A minibinder against a Chloroflexota metal-dependent transcriptional regulator

The binder covers a largely helical surface of a metal-dependent transcriptional regulator from a Chloroflexota bacterium, where aliphatic side chains lie among charged ones beside an exposed strand. The structures are models, so every effect on binding described here is a prediction rather than a measurement.

Target sequence: MLGRLRREGLVDLDGRKEVHLTGQGGVLAAHVIRRHRLAERMLVDLLGYEWWKTHEEAERIEHAMSTEMEERLVRVLGDPQTCPHGNPMPGVTPRPTKPLDQVPRGASATIERIPDQFEHEPGFLEYLDSQGLRPGTAVRVLEARQGEPLRIEIAGRERTIRADCGQKVWVRA

Starting binder, 73 residues: SEKEKLKEARDLLLSAIRNILALMEQYSGVYNWPEAYISEELFVEYFAKYEKKIVELIGEEEYSKLIREIKNE

Here is the predicted structure of the unmutated complex.
């Protein structure tokens, strides 16, 4: 209930009936997010997990991570700025991004991130990987009509991908 | 066990907090979590399923204690 989280000072409700994290709530959220993203980075970079299958394993270990483990991971991983899905660590200034379906026809963009809310959808990240789509991939948008599969070009080769990628894959110029 | 239930409830609460920020960013179009927001209705709808499970696991009193504990970590 909103009342319990509000009473404990983690969120507040403004005059427009919009919920915001308090400073304390934001610190807690950032702390949890950081450990999740470090766990994912460890799984990929140190343990060789595929970038598309880290979420469940990270969830099993992130809440048990100590401050010492966290600090040692940062050092070993070389102070990573993002998780394997391209989402920034807390405190890192994010690069400007937009949904793939907002890239003008004929323009190119680089996949920057798959927002957290999509990373655990069954089969979605695996599908992206099967299409050669991952953070860092350069794509050219050939056609992106709302509600229809997108036509794109990767390394000179045309592909048609699911319509929902347009909103779920976020890119930078 | 009581110990296992508390651990599961803690993990659920932490995961819910982690995921709600992402939802706030998508709702508001603001990708800076101090400024991100969501409507009260959608926040309550999202969080209700987590709260229901947490209360089933450990009860209302323990849930309130858990929130305070995590807040002060």
């Amino acid at each position: 209930m909103l009342g319990r989280l509000r009473r404990e000072g983690l969120v507040d409700l403004d005059g427009r009936k919009e919920v915001h994290l308090t400073g304390q709530g934001g610190v807690l959220a950032a702390h949890v997010i950081r450990r999740h993203r470090l766990a994912e980075r460890m799984l990929v970079d140190l343990l060789g997990y595929e970038w598309w299958k880290t979420h469940e394993e990270a969830e099993r270990i992130e809440h048990a991570m100590s401050t010492e483990m966290e600090e040692r991971l940062v050092r070993v991983l070389g102070d990573p700025q993002t998780c394997p899905h391209g989402n920034p660590m807390p405190g890192v200034t994010p690069r400007p991004t937009k949904p793939l379906d907002q890239v003008p026809r004929g323009a190119s963009a680089t996949i920057e991130r798959i927002p957290d809310q999509f990373e655990h959808e069954p089969g979605f990240l695996e599908y992206l990987d099967s299409q050669g789509l991952r953070p860092g991939t350069a794509v050219r948008v050939l056609e992106a009509r709302q509600g229809e599969p997108l036509r794109i070009e990767i390394a000179g080769r045309e592909r048609t991908i699911r319509a929902d990628c347009g909103q779920k894959v976020w890119v930078r110029a | 066990s009581e110990k296992e239930k508390l651990k599961e409830a803690r993990d659920l609460l932490l995961s819910a907090i982690r995921n709600i920020l992402a939802l706030m960013e998508q709702y508001s179009g603001v990708y800076n979590w101090p400024e991100a927001y969501i409507s009260e209705e959608l926040f309550v709808e999202y969080f209700a399923k987590y709260e229901k499970k947490i209360v089933e696991l450990i009860g209302e009193e323990e849930y309130s204690k858990l929130i305070r504990e995590i807040k002060n970590e």

The binder's first helix lies along target Leu28, Val32 and His63, a loop pairs with the backbone of target Val19, and its other two helices cover the target's N-terminal end. Each candidate mutates the incumbent, the best binder so far.

1. Mutating arginine 10 to glutamine and serine 64 to tryptophan gives a predicted loss. Gln10 gives up the hydrogen bond to the backbone of target His63, while Trp64 settles against target Arg4 and Glu8. The added packing may not repay the lost bond, though neither mutation is tested alone.

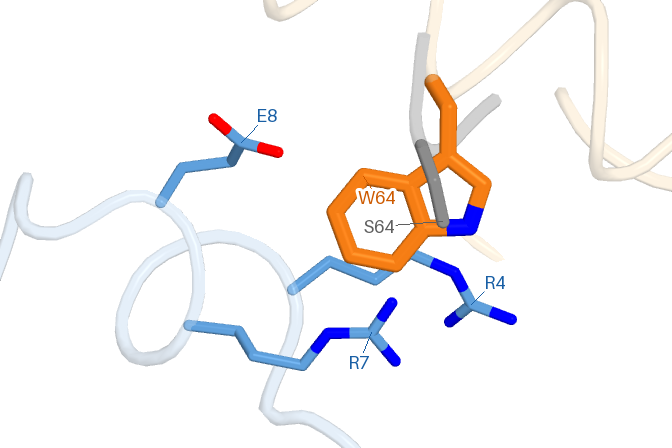
Serine 64 to tryptophan near target Arg4, Arg7 and Glu8, with the old side chain gray, the new one orange and target residues blue. The close-ups each come from a single predicted structure, whose polar contacts are dashed; only those that persist from model to model count as bonds in the text.

2. Glutamate 25 to lysine with glutamate 51 to lysine is disfavored by the calculation. Lys25 forms a salt bridge with target Asp116 but sits close to target Arg37 and Arg113, and position 51 loses its salt bridge to target Arg4. Both charge reversals plausibly cost something beside these arginines.

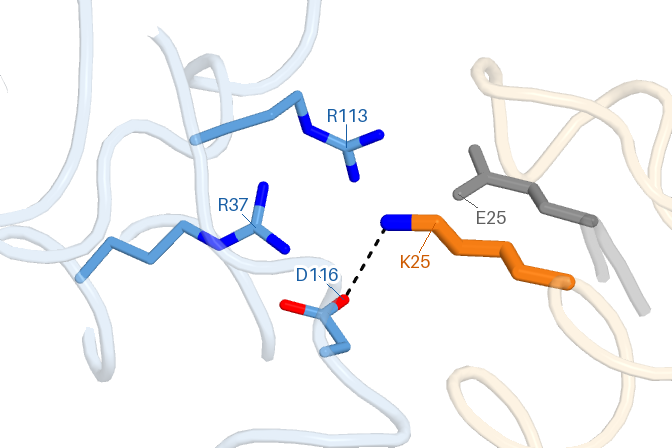
Glutamate 25 to lysine, with target Arg37, Arg113 and Asp116.

3. Glutamine 26 to valine leaves the prediction about level. Valine still rests against target Gln117 but cannot hydrogen-bond to it, which suggests that this bond contributes little.

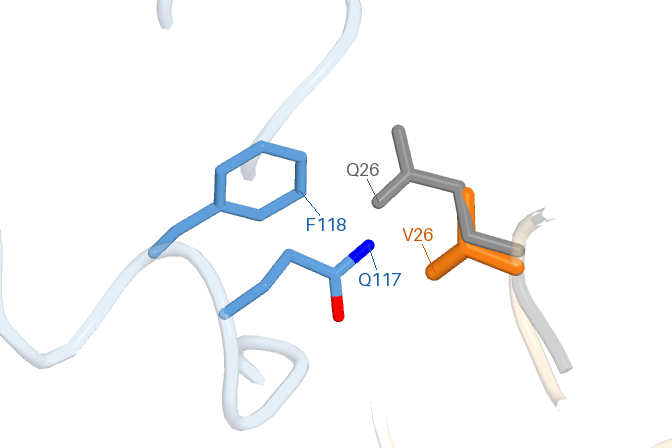
Glutamine 26 to valine beside target Gln117 and Phe118.

4. Glutamate 40 to alanine with glutamate 51 to arginine brings a predicted loss. Ala40 keeps the backbone hydrogen bond to target Lys17 but is too short to reach target Leu2 and Leu13. Arg51 touches target Met1 but cannot pair with target Arg4. Either missing interaction could be responsible.

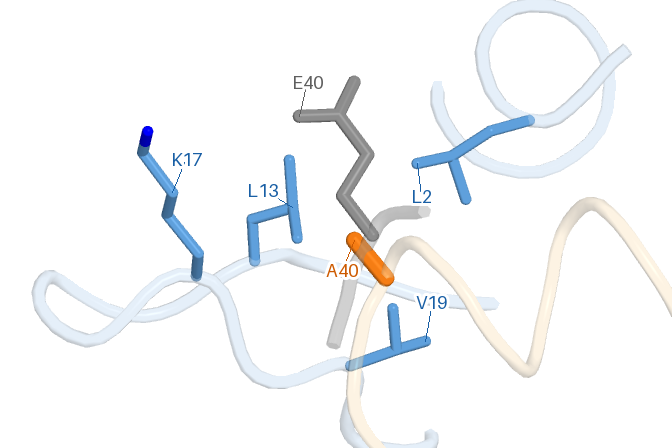
Glutamate 40 to alanine, with target Leu2, Leu13, Lys17 and Val19.

5. With serine 39 to tyrosine, the calculation shows no real change. The serine only grazes the target, whereas the ring lies against target Lys17. Covering that flexible, charged side chain apparently adds little.

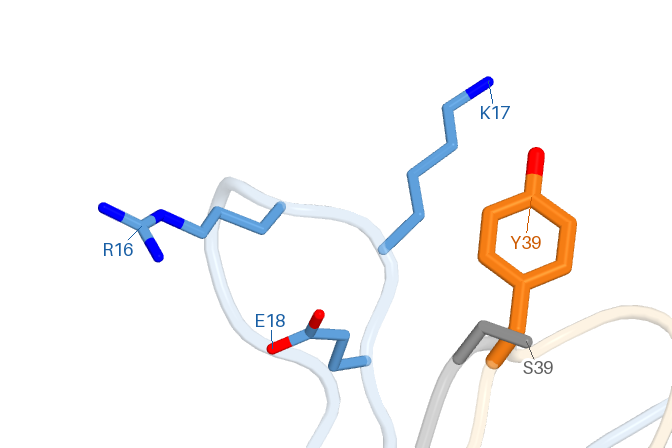
Serine 39 to tyrosine alongside target Arg16, Lys17 and Glu18.

6. Arginine 18 to lysine yields a predicted gain and becomes the incumbent. Like arginine, lysine lays its hydrocarbon stem across target Val32, Ile33 and His36 and forms salt bridges with target Glu59 and Glu62. It also packs against Glu62, but the contacts are too similar to explain the gain clearly.

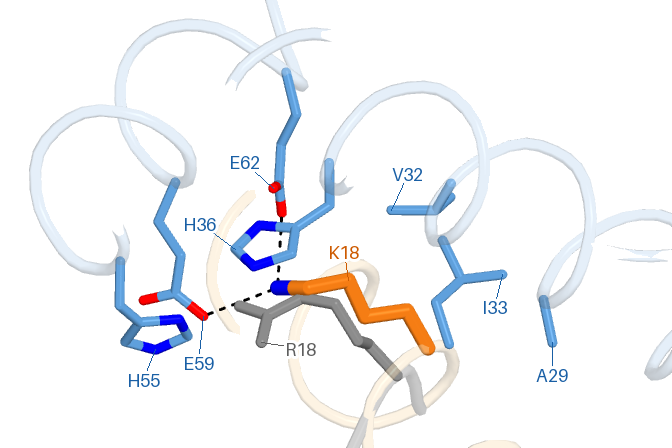
Arginine 18 to lysine among target Val32, Ile33, His36, Glu59 and Glu62.

7. Glutamine 26 to glutamate with glutamate 51 to glutamine makes little predicted difference. Glu26 trades contact with target Gln117 for a salt bridge to target Arg113. Gln51 hydrogen-bonds to target Arg4 and the Met1 backbone, both of which Glu51 only brushes in the incumbent's model. A neutral polar residue seems tolerable here.

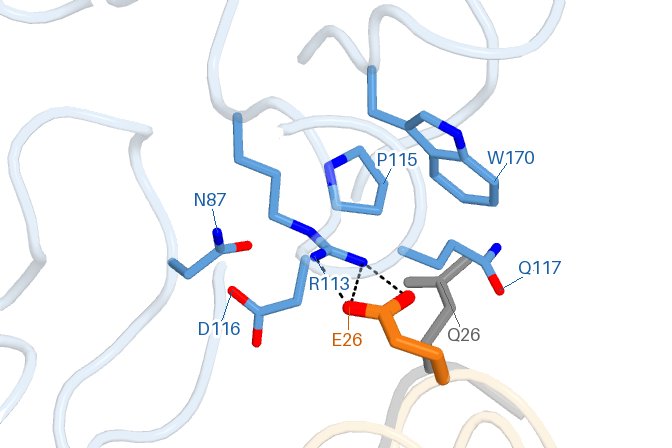
Glutamine 26 to glutamate near target Arg113, Pro115 and Gln117.

8. The calculation is indifferent to valine 44 to methionine with lysine 71 to histidine. Met44 touches target Met1 as valine does. His71 preserves the hydrogen bond to the backbone of target Glu8 and the packing on Leu10, adding Gly9, so both replacements do much the same job as before.

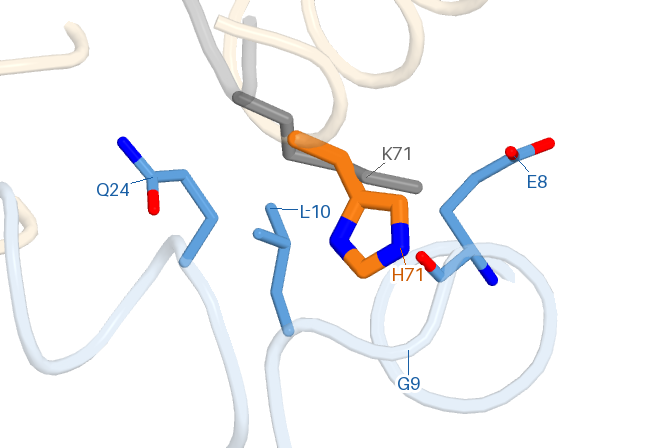
Lysine 71 to histidine, with target Glu8, Gly9, Leu10 and Gln24.

9. A predicted loss follows lysine 18 to methionine with phenylalanine 43 to aspartate. Met18 keeps the packing on target Val32, Ile33 and His36 but forfeits the salt bridges. Asp43 hydrogen-bonds to the target's N-terminal backbone, yet abandons the ring's contacts with target Leu5, Val11 and Val19. Removing charge from an acidic site and adding it to a hydrophobic one could both hurt.

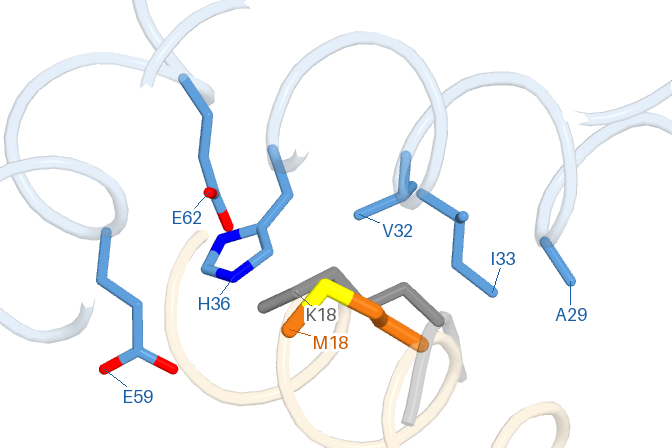
Lysine 18 to methionine, with target Val32, Ile33, His36, Glu59 and Glu62.

10. Leucine 14 to histidine with glutamate 35 to leucine comes out about even in the calculation. His14 stays against target Val32 and His63 but loses Leu28, so this site appears to accept a more polar ring. Position 35 scarcely meets the target in either form.

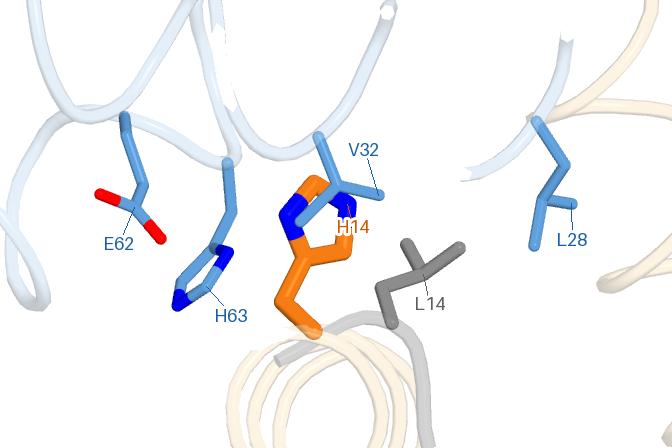
Leucine 14 to histidine near target Leu28, Val32, Glu62 and His63.

11. Lysine 18 to arginine with glutamate 25 to glutamine produces neither a predicted gain nor a loss. Arg18 retains the salt bridges to target Glu59 and Glu62 and adds a hydrogen bond to target His36, while position 25 stays clear of the target. This tempers candidate 6: lysine's advantage over arginine may depend on context.

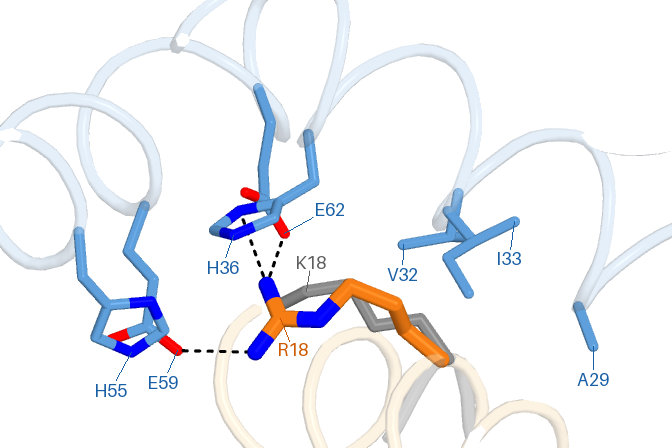
Lysine 18 to arginine, with target Val32, His36, Glu59 and Glu62.

12. Isoleucine 17 to methionine with proline 34 to aspartate is favored by the calculation and becomes the incumbent. Isoleucine touches target Leu28 and Ala29, and the longer, unbranched methionine extends to target Leu5, Leu10 and Gly25 as well. Position 34 has no lasting target contact before or after. Better filling of this hydrophobic pocket is the likely explanation, though an effect of Asp34 on the binder's loop cannot be excluded.

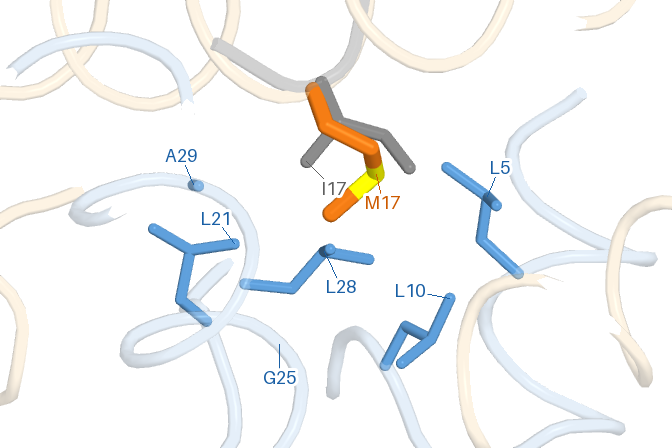
Isoleucine 17 to methionine among target Leu5, Leu10, Gly25, Leu28 and Ala29.

13. Methionine 17 to tyrosine causes a large predicted loss. The ring keeps target Leu10 and Ala29 but loses Leu5, Gly25 and Leu28, and nearby binder Ile20 parts from target Leu21. The pocket seems to suit a flexible aliphatic chain much better than a rigid ring with a polar tip.

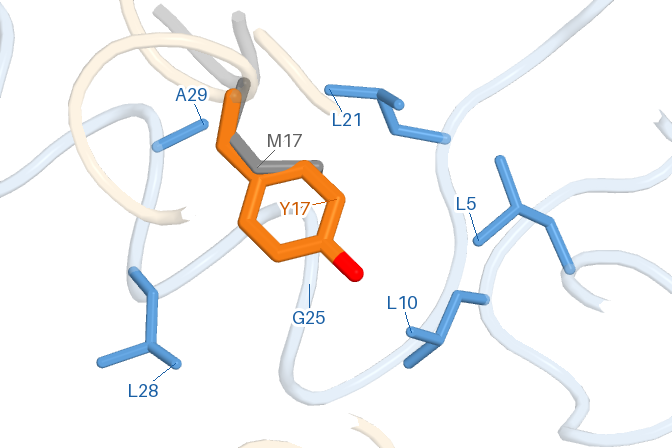
Methionine 17 to tyrosine, with target Leu5, Leu10, Gly25, Leu28 and Ala29.

14. For phenylalanine 47 to tyrosine, predicted binding is essentially unchanged. The ring moves its contact from target Met1 to Leu5, exchanging one hydrophobic partner for another with no evident penalty for the hydroxyl.

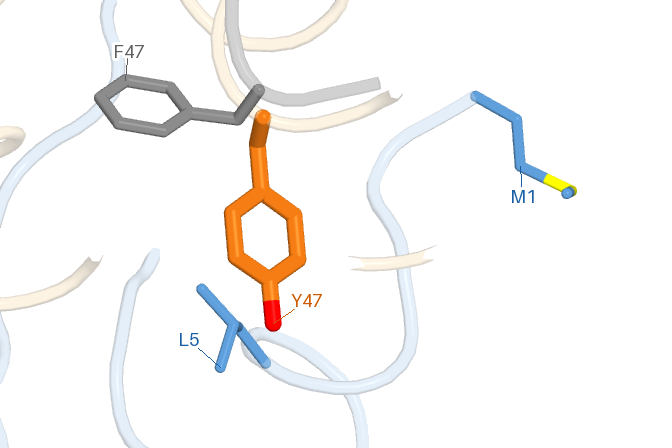
Phenylalanine 47 to tyrosine beside target Met1 and Leu5.

15. Combining phenylalanine 47 to tyrosine with tyrosine 63 to phenylalanine also leaves the prediction level. Tyr47 again shifts to target Leu5, and Phe63 lies against target Arg4 just as tyrosine does. The hydroxyl at 63 therefore looks dispensable.

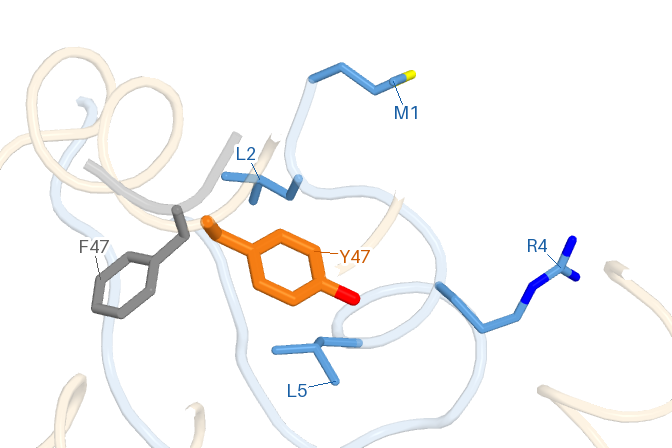
Phenylalanine 47 to tyrosine, with target Met1, Leu2, Arg4 and Leu5.

16. Lysine 71 to alanine has no appreciable predicted effect. Alanine still touches target Glu8 and Leu10, but the salt bridge to Glu8 and the hydrogen bonds to Glu8 and Gln24 disappear. Together with the histidine in candidate 8, this suggests that these polar links at the binder's tip are worth little.

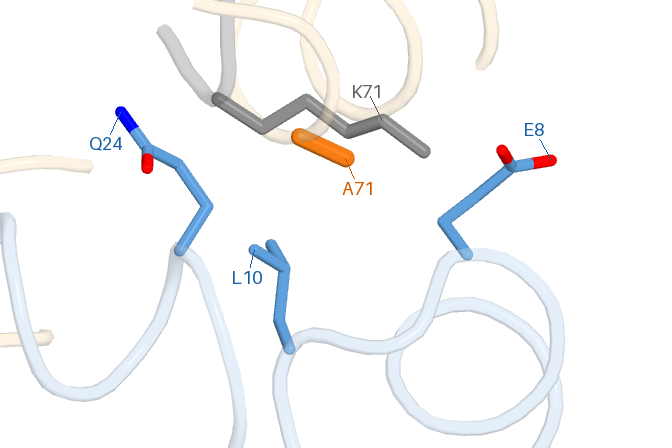
Lysine 71 to alanine near target Glu8, Leu10 and Gln24.

17. Lysine 18 to tryptophan with tyrosine 37 to histidine is strongly disfavored by the calculation. Trp18 reaches target His55 and Asp116 but loses Ile33 and the salt bridges to Glu59 and Glu62. His37 keeps its packing on target Glu18 and His20 and adds a hydrogen bond to Glu18. The bulky, uncharged residue at 18 is the likelier cause, although the pair is not separated.

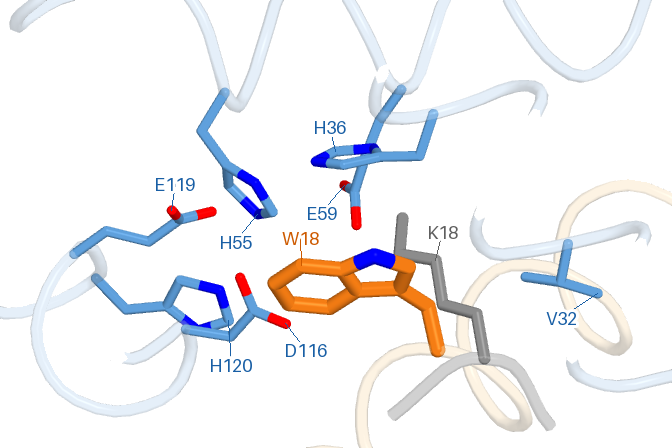
Lysine 18 to tryptophan, with target Val32, His36, His55, Glu59 and Asp116.

18. Glutamine 26 to glutamate with valine 44 to leucine registers as a predicted loss. Glu26 turns a hydrogen bond to target Arg113 into a salt bridge but leaves Pro115 and Gln117. Leu44 presses more fully on target Leu2, while binder Met17 loses target Leu5 and Leu28. Since Glu26 is tolerated in candidate 7, that disturbance of the pocket may matter more, but the cause is uncertain.

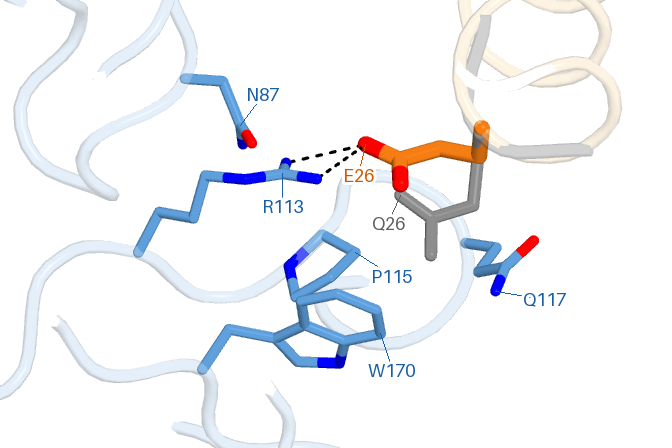
Glutamine 26 to glutamate, with target Arg113, Pro115 and Gln117.

The best design is candidate 12, which carries arginine 18 to lysine, isoleucine 17 to methionine and proline 34 to aspartate. It shows a large predicted gain over the start, and its interface is modelled with confidence.

Final binder: SEKEKLKEARDLLLSAMKNILALMEQYSGVYNWDEAYISEELFVEYFAKYEKKIVELIGEEEYSKLIREIKNE

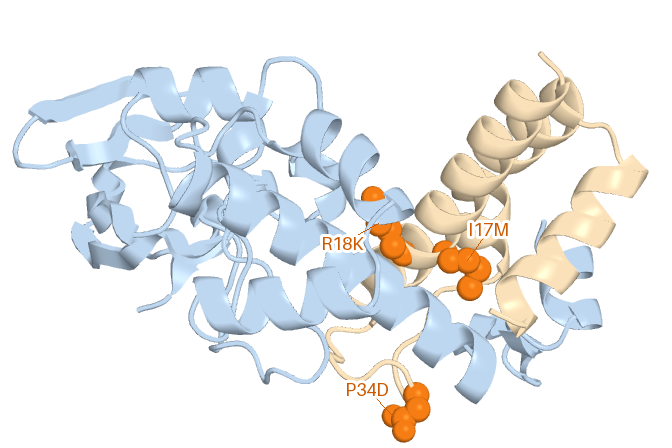
The final complex, with the target pale blue, the binder pale orange and side chains that differ from the start as orange spheres.

The predictions favor a binder anchored by two neighbors on its first helix. Position 17 suits a long, flexible hydrophobic chain such as methionine in the pocket formed by target Leu5, Leu10, Gly25, Leu28 and Ala29. Position 18 suits a long, positive one, lysine or possibly arginine, that crosses target Val32 and Ile33 to reach Glu59 and Glu62.

Around them, the favored designs keep binder Ile38 and Glu40 paired with the target strand, Glu40 and Phe43 covering target Leu2, and an acidic or neutral polar residue at binder position 51 near target Arg4, though this evidence comes from paired mutations or unchanged contacts. Binder positions 39, 47, 63 and 71 accept the substitutions tried without predicted benefit. The calculation argues against tyrosine at 17 and, less directly, against an uncharged residue at 18, aspartate at 43 and positive charge facing the target's arginines.